Mutations in a minibinder against PqqD

The target is coenzyme PQQ synthesis protein D (PqqD) from Lachnobacterium bovis: MFKKHKSSFNYVDYIPSHNPKYKWDKKEKDSNELVTIYIERKNLSDKFAQRFFKKPKVTNVDLDKFGSFVWLKVDGKKTIYEIGKEIKKEYGESVEPLYERLATFIEILRKNQFVKLEKSIKN

The starting design is an 88-residue minibinder: MEEEIEYVEEAVDLLELIVEAPWYGEPFGGGAGAFKVDPAAEFLAELGKLSEEEVEDIKAIANPSRPLSKEKARRLVEKLYEIVEELR

Predicted starting complex, target first:
């Protein structure tokens, strides 16, 4: 079970990066950039998941507005804290509780191996 | 079977995270949650542990296409943990 820390600053100093195994694109819709991640069955490292994604050979994972914004800010350079500051600037109060939502979404992406996390060593 | 049970347990943990969030029922990242949850639900259905309606409800929680009440979603999560424990 995911647990929130009393202090989230250790988590927020991790740096997410896209897993280059999975292709993605973005499309503009109603002034939003929406991301689709393309999961080719042959590229899944999880043998269990490969068994259940038999058809089609490519599975589309469509991110919503929030997920797309976060995905597009992941660059292998910014920490989660820095990404959160950009989200706050774009969305304001509408995303509160910001770092809990952000951390949860990044954890979902990590569990699916769509991103990798590295701890910042010069935080 | 141990590998499958571990995958399912991680998926149930993720589903619980979604259900217990104070923003439950609001848009949340899109289909990323469903990618892990849907295979777990299908596996349990193949074992006869879930009805077709339960599978569709679980999928609706993970990538909300129709919101379920938080109480109904919690009962599904509880059932899923019971199933995982039975399979251990």
């Amino acid at each position: 079970m995911f647990k929130k820390h009393k202090s989230s600053f250790n988590y927020v100093d991790y740096i997410p990066s896209h897993n280059p195994k999975y292709k993605w694109d973005k499309k503009e819709k109603d002034s939003n950039e929406l991301v689709t991640i393309y999961i080719e069955r042959k590229n899944l490292s999880d043998k269990f998941a490969q068994r259940f994604f038999k058809k089609p050979k490519v599975t589309n994972v469509d991110l919503d507005k929030f997920g797309s914004f976060v995905w597009l800010k992941v660059d292998g350079k910014k920490t989660i804290y820095e990404i959160g500051k950009e989200i706050k600037k774009e969305y304001g109060e509408s995303v509160e509780p910001l770092y809990e939502r952000l951390a949860t979404f990044i954890e979902i992406l990590r569990k699916n191996q769509f991103v990798k996390l590295e701890k910042s060593i010069k935080n | 079977m141990e590998e499958e049970i571990e995958y399912v347990e991680e998926a149930v943990d993720l589903l619980e995270l979604i259900v217990e969030a104070p923003w439950y029922g609001e848009p949340f990242g899109g289909g990323a949650g469903a990618f892990k949850v849907d295979p777990a639900a299908e596996f349990l259905a193949e074992l006869g542990k879930l009805s077709e309606e339960e599978v569709e409800d679980i999928k609706a929680i993970a990538n909300p296409s129709r919101p379920l009440s938080k109480e109904k979603a919690r009962r599904l999560v509880e059932k899923l943990y019971e199933i995982v424990e039975e399979l251990r």

The site includes an aromatic patch (target F48, F52 and F53), a strand and loop running from target T59 to D64, and a helical face from target R101 to N112. The binder covers it with its first two helices and the loop between them.

All structures and outcomes here are computed by structure prediction, not measured. Mutations are always in the binder, and each design is made from and compared with the template, the best design so far.

1. G30S with F43N lowers predicted affinity. Binder F43 packs against target F48 and F52, whereas the smaller, polar asparagine reaches only F53. Serine at position 30 loses the backbone hydrogen bond that glycine makes to target D64. Either loss could be responsible.

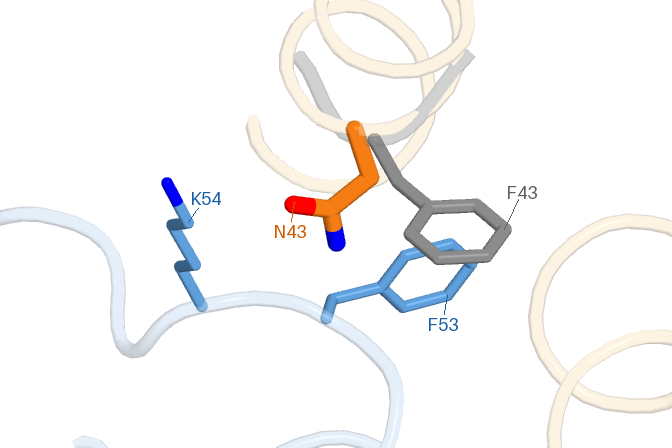
F43N near target F53 and K54, with the old binder laid onto the new pose; in close-ups the old side chain is gray, the new one orange and target residues blue. Throughout, dashed lines are the polar contacts of just the one model drawn; only those that persist from model to model count as bonds in the text.

2. Predicted affinity is lower with P27H and F35L. Position 27 is marginal to the interface before and after. Binder F35, on helix 2, lies in a largely hydrophobic pocket, and leucine keeps target I39, F53 and F114 but loses L44, T59, V61 and N112. It probably fills the space less well than a ring.

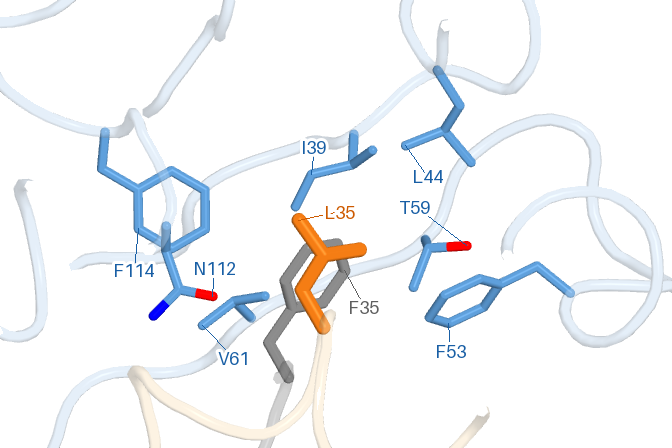
F35L with target I39, L44, F53, T59, V61, N112 and F114.

3. Y7P, P27V and E42G together give much lower predicted affinity. No reliable pose emerges, so new contacts cannot be assigned. In the template, binder Y7 rests on target D46 and F48, and binder E42 on target F52. Proline in helix 1 and glycine in helix 2 may destabilize both helices.

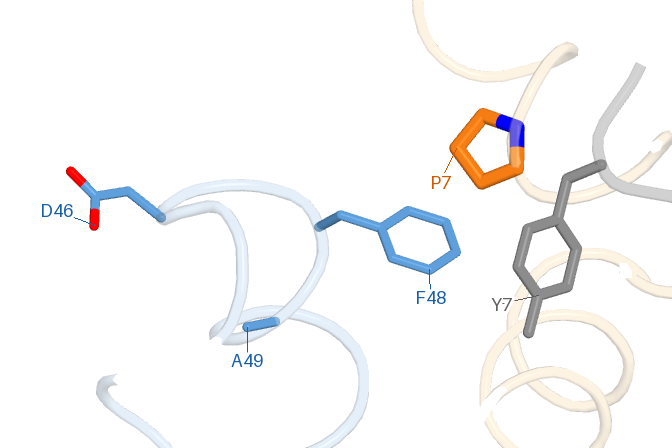
Y7P with target D46, F48 and A49.

4. With E26Y and A32M, predicted affinity falls. Tyrosine gives up the salt bridge from binder E26 to target R101 and finds no stable partner. Methionine trades the backbone hydrogen bond to target N112 for packing on L63, F105, I108, L109 and F114. Binder F28 meanwhile loses target T104 and I108, so the added bulk may disturb the neighboring loop.

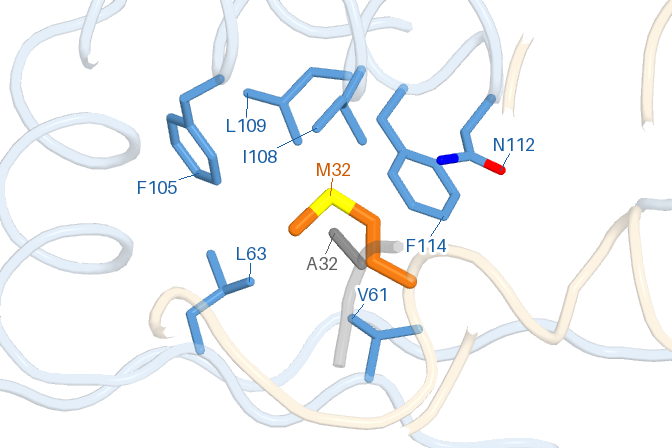
A32M with target V61, L63, F105, I108, L109, N112 and F114.

5. G33I with F35W raises predicted affinity, and this design becomes the template. Isoleucine packs against target I108, which glycine only grazes. Tryptophan retains target I39, F53, V61 and F114 and adds a hydrogen bond to N112. Its indole plausibly suits a hydrophobic pocket with a polar rim, although the gain cannot be divided between the mutations.

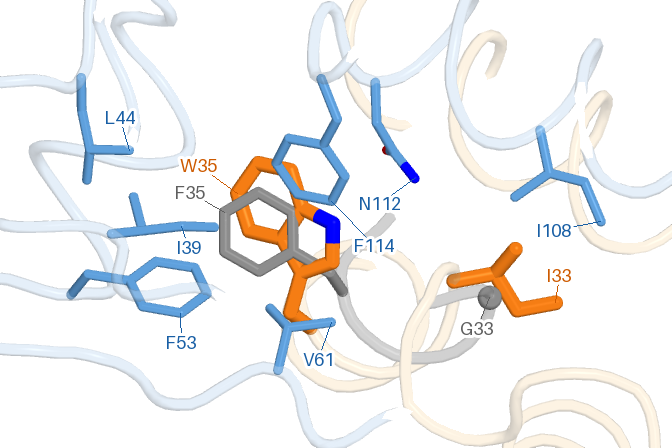
F35W and G33I with target I39, L44, F53, V61, I108, N112 and F114.

6. Predicted affinity is much lower with L14I and W35D. Of the tryptophan's partners, aspartate keeps only target I39, and a small charged group is likely a poor occupant of this pocket. On helix 1, isoleucine retains target K111 but loses I108, which may add to the cost.

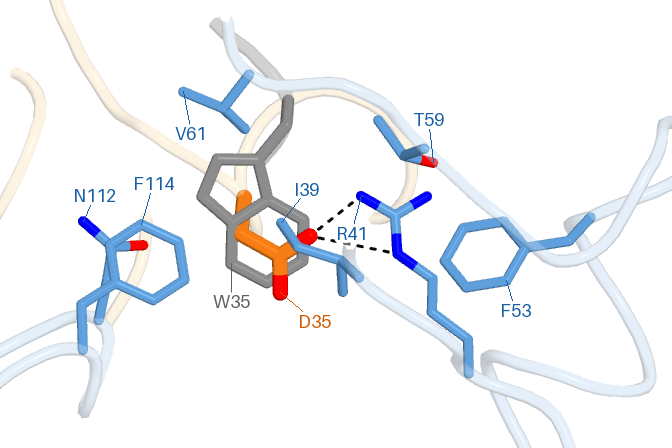
W35D with target I39, R41, F53, T59, V61, N112 and F114.

7. Y7Q and G29N yield lower predicted affinity. Glutamine loses the tyrosine's packing on target F48. Asparagine hydrogen-bonds to target D64 and packs on L63 and F105, but the pose shifts and binder W35 leaves target F53. The new polar contacts apparently do not repay the lost aromatic packing.

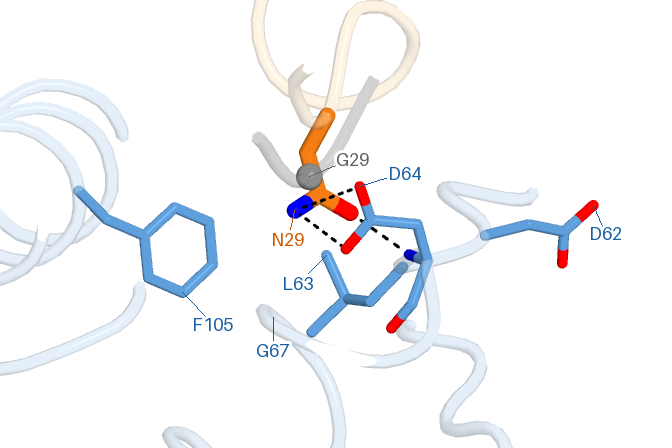
G29N with target D62, L63, D64, G67 and F105.

8. E26N, F28P and R74E leave predicted affinity about unchanged, and the template is retained. Asparagine loses the salt bridge to target R101. Proline, lacking a backbone NH, replaces the hydrogen bond to target D64 with packing on F66 and F105, so losses and gains may cancel. Position 74, on helix 4, has no lasting target contact in either form.

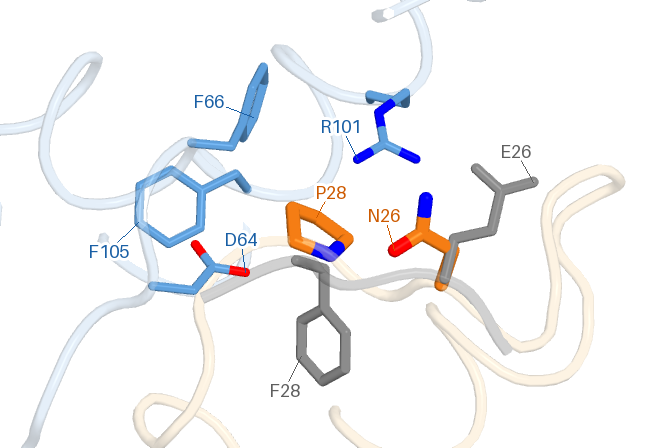
F28P and E26N with target D64, F66, R101 and F105.

9. Predicted affinity is higher with Y7F, E26N and E42D, and all are carried forward. Phenylalanine extends the packing at position 7 from target F48 to F52 and F53, perhaps because a ring without a hydroxyl settles more easily among them. Neither N26 nor D42 of the binder holds a stable contact, while binder F28 gains target F66 and R101. As in design 8, the salt bridge to R101 appears dispensable.

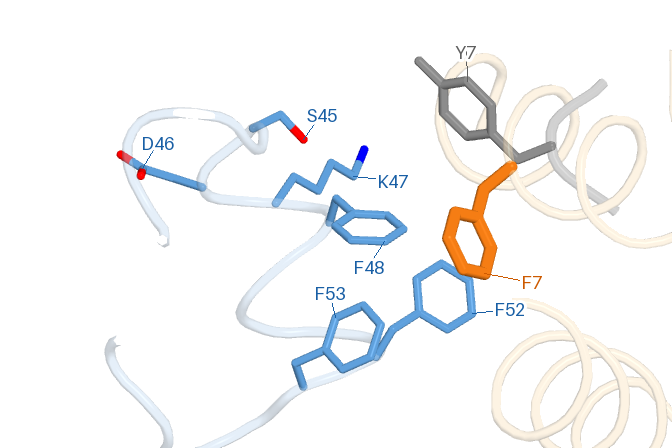
Y7F with target S45, D46, K47, F48, F52 and F53.

10. L14M with G31N reduces predicted affinity. Methionine keeps target K111 but exchanges I108 for the polar N112, possibly a poorer match for a hydrophobic side chain. Asparagine at position 31 loses even the glycine's light contact with target V61 and D62.

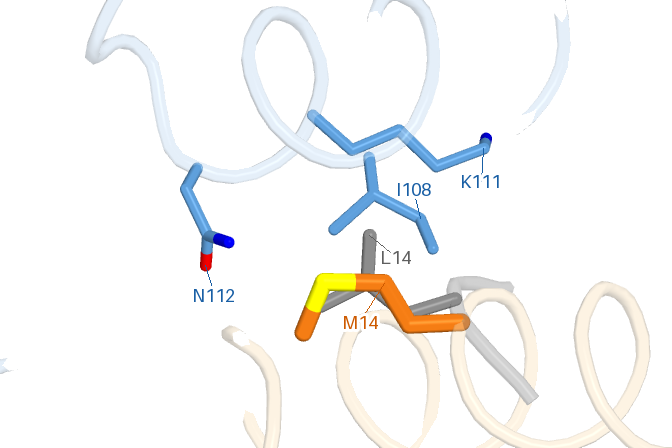
L14M with target I108, K111 and N112.

11. A21R and W23F give higher predicted affinity and join the template. In the binder loop, arginine only brushes target T104, where alanine has no stable contact. Phenylalanine packs on target P97, E100, R101 and T104, just as tryptophan does. The smaller ring suffices here, but the contacts do not explain the gain.

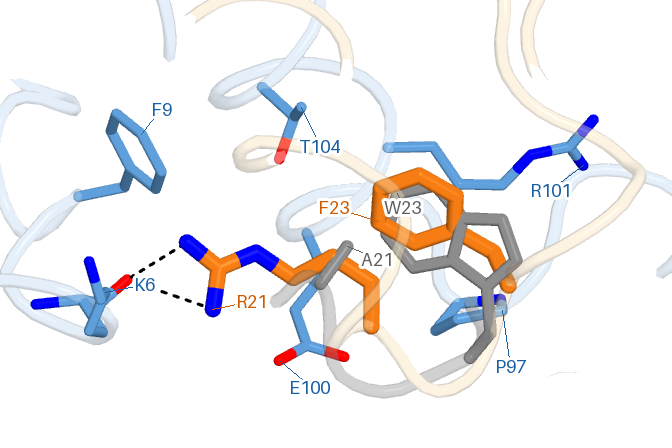
W23F and A21R with target K6, F9, P97, E100, R101 and T104.

12. L14I, E16K and K36N lower predicted affinity sharply. Isoleucine still packs on target I108 and K111, position 16 remains free of stable contacts, and position 36 still skims target N112. Binder E4 and F7 lose target F52, yet these changes hardly account for so large a drop. The β-branched isoleucine, also present in design 6, may fit helix 1 poorly.

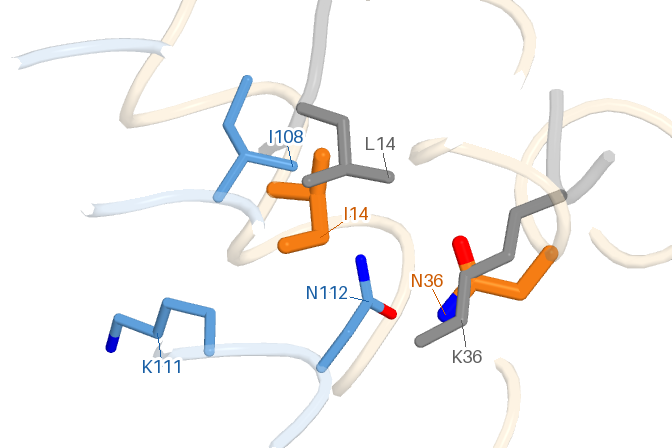
L14I and K36N with target I108, K111 and N112.

13. Predicted affinity drops with L17Y and G29N. Tyrosine adds target T104 to the leucine's partners, E107, I108 and K111, but binder L14 loses I108. Asparagine packs on target F105 and forfeits the glycine's backbone hydrogen bond to D64. Crowding at either position is a possible cause.

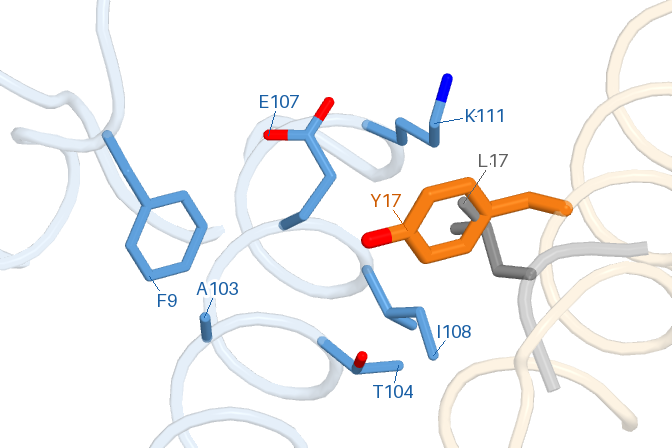
L17Y with target F9, A103, T104, E107, I108 and K111.

14. The pair E16S and P22M has lower predicted affinity. Position 16 forms no lasting contact either way. Methionine packs on target T104 instead of E100, and binder F23 loses target P97 and E100, suggesting that the rigid proline helps position the adjacent ring.

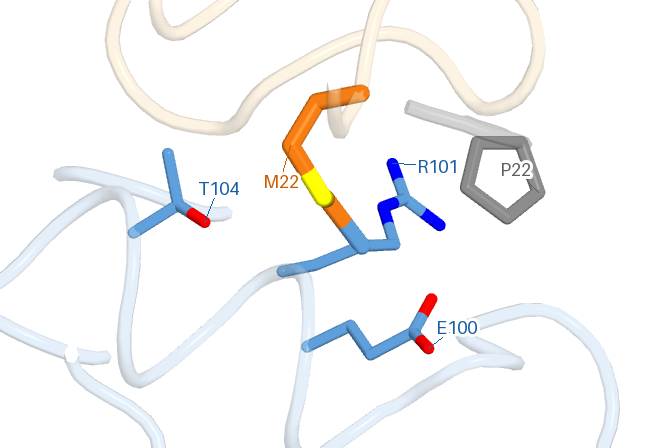
P22M near target E100, R101 and T104, with the old binder laid onto the new pose.

15. With E3Y, P22E and I33L, predicted affinity is lower. Tyrosine exchanges a hydrogen bond to target S45 for packing on K47 and F48, and leucine maintains contact with target I108. Glutamate at position 22 loses target E100, which it may repel, and binder N26 loses its backbone hydrogen bond to target R101. Removing the proline may again loosen the loop.

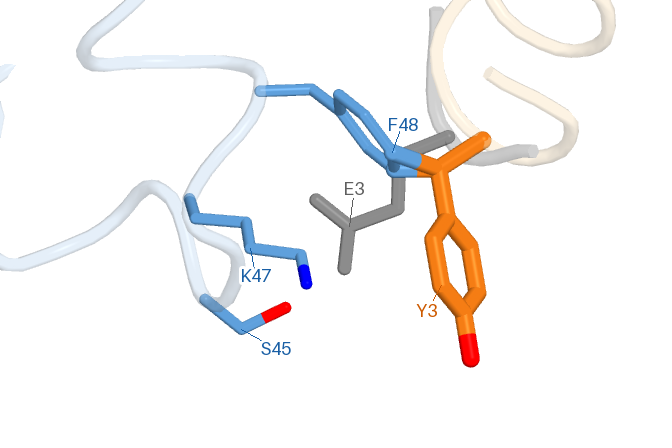
E3Y with target S45, K47 and F48.

16. E4A, R21A and I33L cause a large fall in predicted affinity. Alanine at position 4 packs on target F48 and F52 but no longer on R51, whose charge glutamate can complement. Leucine now only grazes target I108, and position 21 stays marginal to target T104. These modest changes do not fully explain the size of the loss.

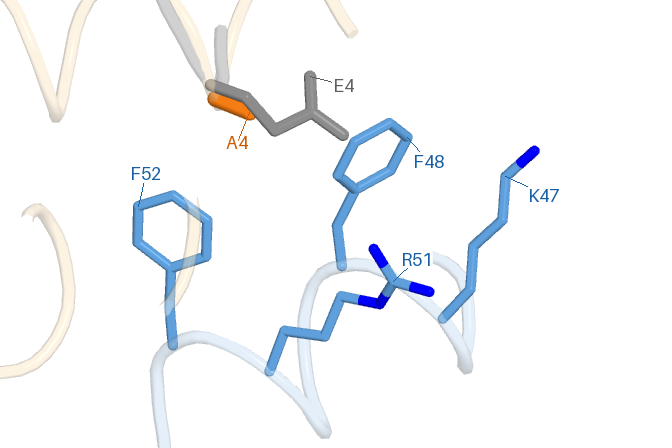
E4A with target K47, F48, R51 and F52.

17. L14F with F28T results in lower predicted affinity. Phenylalanine at position 14 keeps target I108 and K111 and adds N112. In the template, binder F28 sits among target F66, V70, V95, L98, R101, L102 and F105. Threonine hydrogen-bonds to target D64 and R101 but packs only on F66 and R101, probably leaving this hydrophobic cavity underfilled.

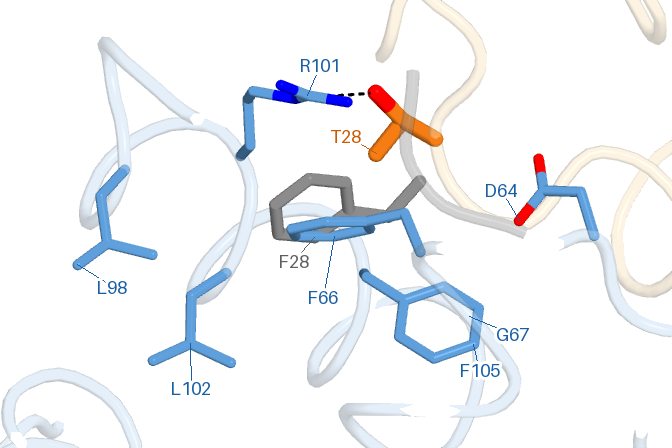
F28T with target D64, F66, G67, L98, R101, L102 and F105.

18. Predicted affinity is far lower with F7L and F28E. Leucine keeps target F48 and F52 but loses F53. Glutamate forms a salt bridge with target R101, yet retains only F66 of the cavity's hydrophobic lining, and binder N26 and G29 lose their backbone hydrogen bonds. An ion pair seems a poor substitute for the buried ring.

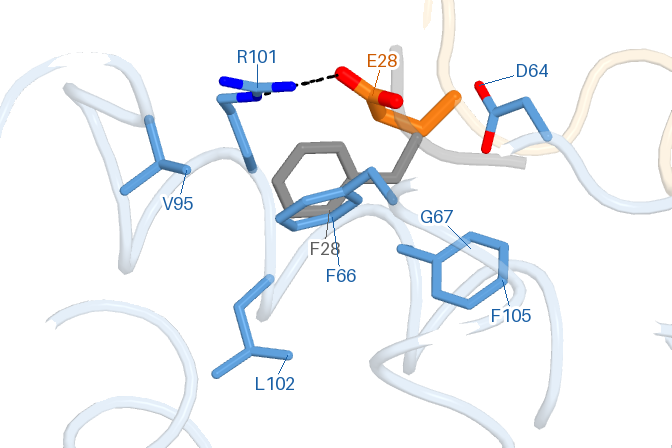
F28E with target D64, F66, G67, V95, R101, L102 and F105.

19. E4L and G29A lower predicted affinity. Leucine preserves packing on target R51 and F52, though without the negative charge. Alanine packs on target F105 and I108 but loses the backbone hydrogen bond to D64, and binder F28 loses target V70 and L102. Together with designs 7 and 13, this suggests that a side chain at position 29 disturbs the seating of the loop.

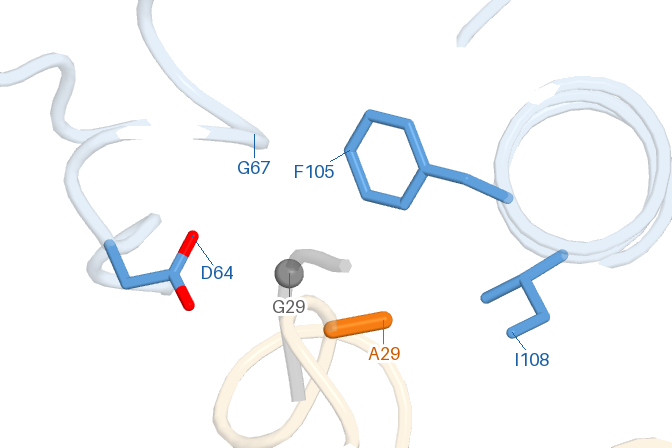
G29A with target D64, G67, F105 and I108.

The best design overall is design 11, which carries Y7F, A21R, W23F, E26N, G33I, F35W and E42D. Its modelled interface is confident, and its predicted affinity is much higher than that of the starting design.

Its sequence is: MEEEIEFVEEAVDLLELIVERPFYGNPFGGGAIAWKVDPAADFLAELGKLSEEEVEDIKAIANPSRPLSKEKARRLVEKLYEIVEELR

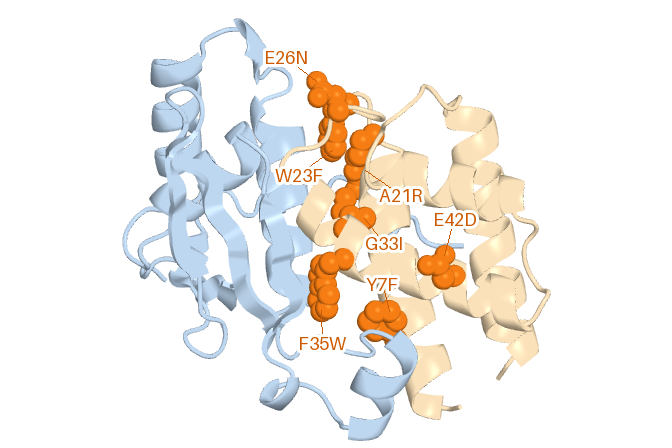
The final complex, with the target pale blue, the binder pale orange and side chains that differ from the start shown as orange spheres.

For this target, the predictions favor aromatic anchors: binder F7 against target F48, F52 and F53; binder F28 in the cavity lined by target F66, V70, L98, L102 and F105; and binder W35 among target I39, V61 and F114, hydrogen-bonded to N112. Binder F23 covers target P97, E100, R101 and T104, and binder F43 lies against target R51 and F52. Around target I108, the favored binder residues are aliphatic: L14, L17 and I33. In the binder loop, P22 and G29 appear worth keeping, as do the backbone hydrogen bonds to target D64 and R101.

The predictions disfavor small polar or charged residues at the anchors, side chains at position 29, and proline in helix 1. Added contacts or salt bridges generally fail to raise predicted affinity when they come with poorer packing of an anchor. Because every design combines mutations, these preferences for individual positions remain inferences.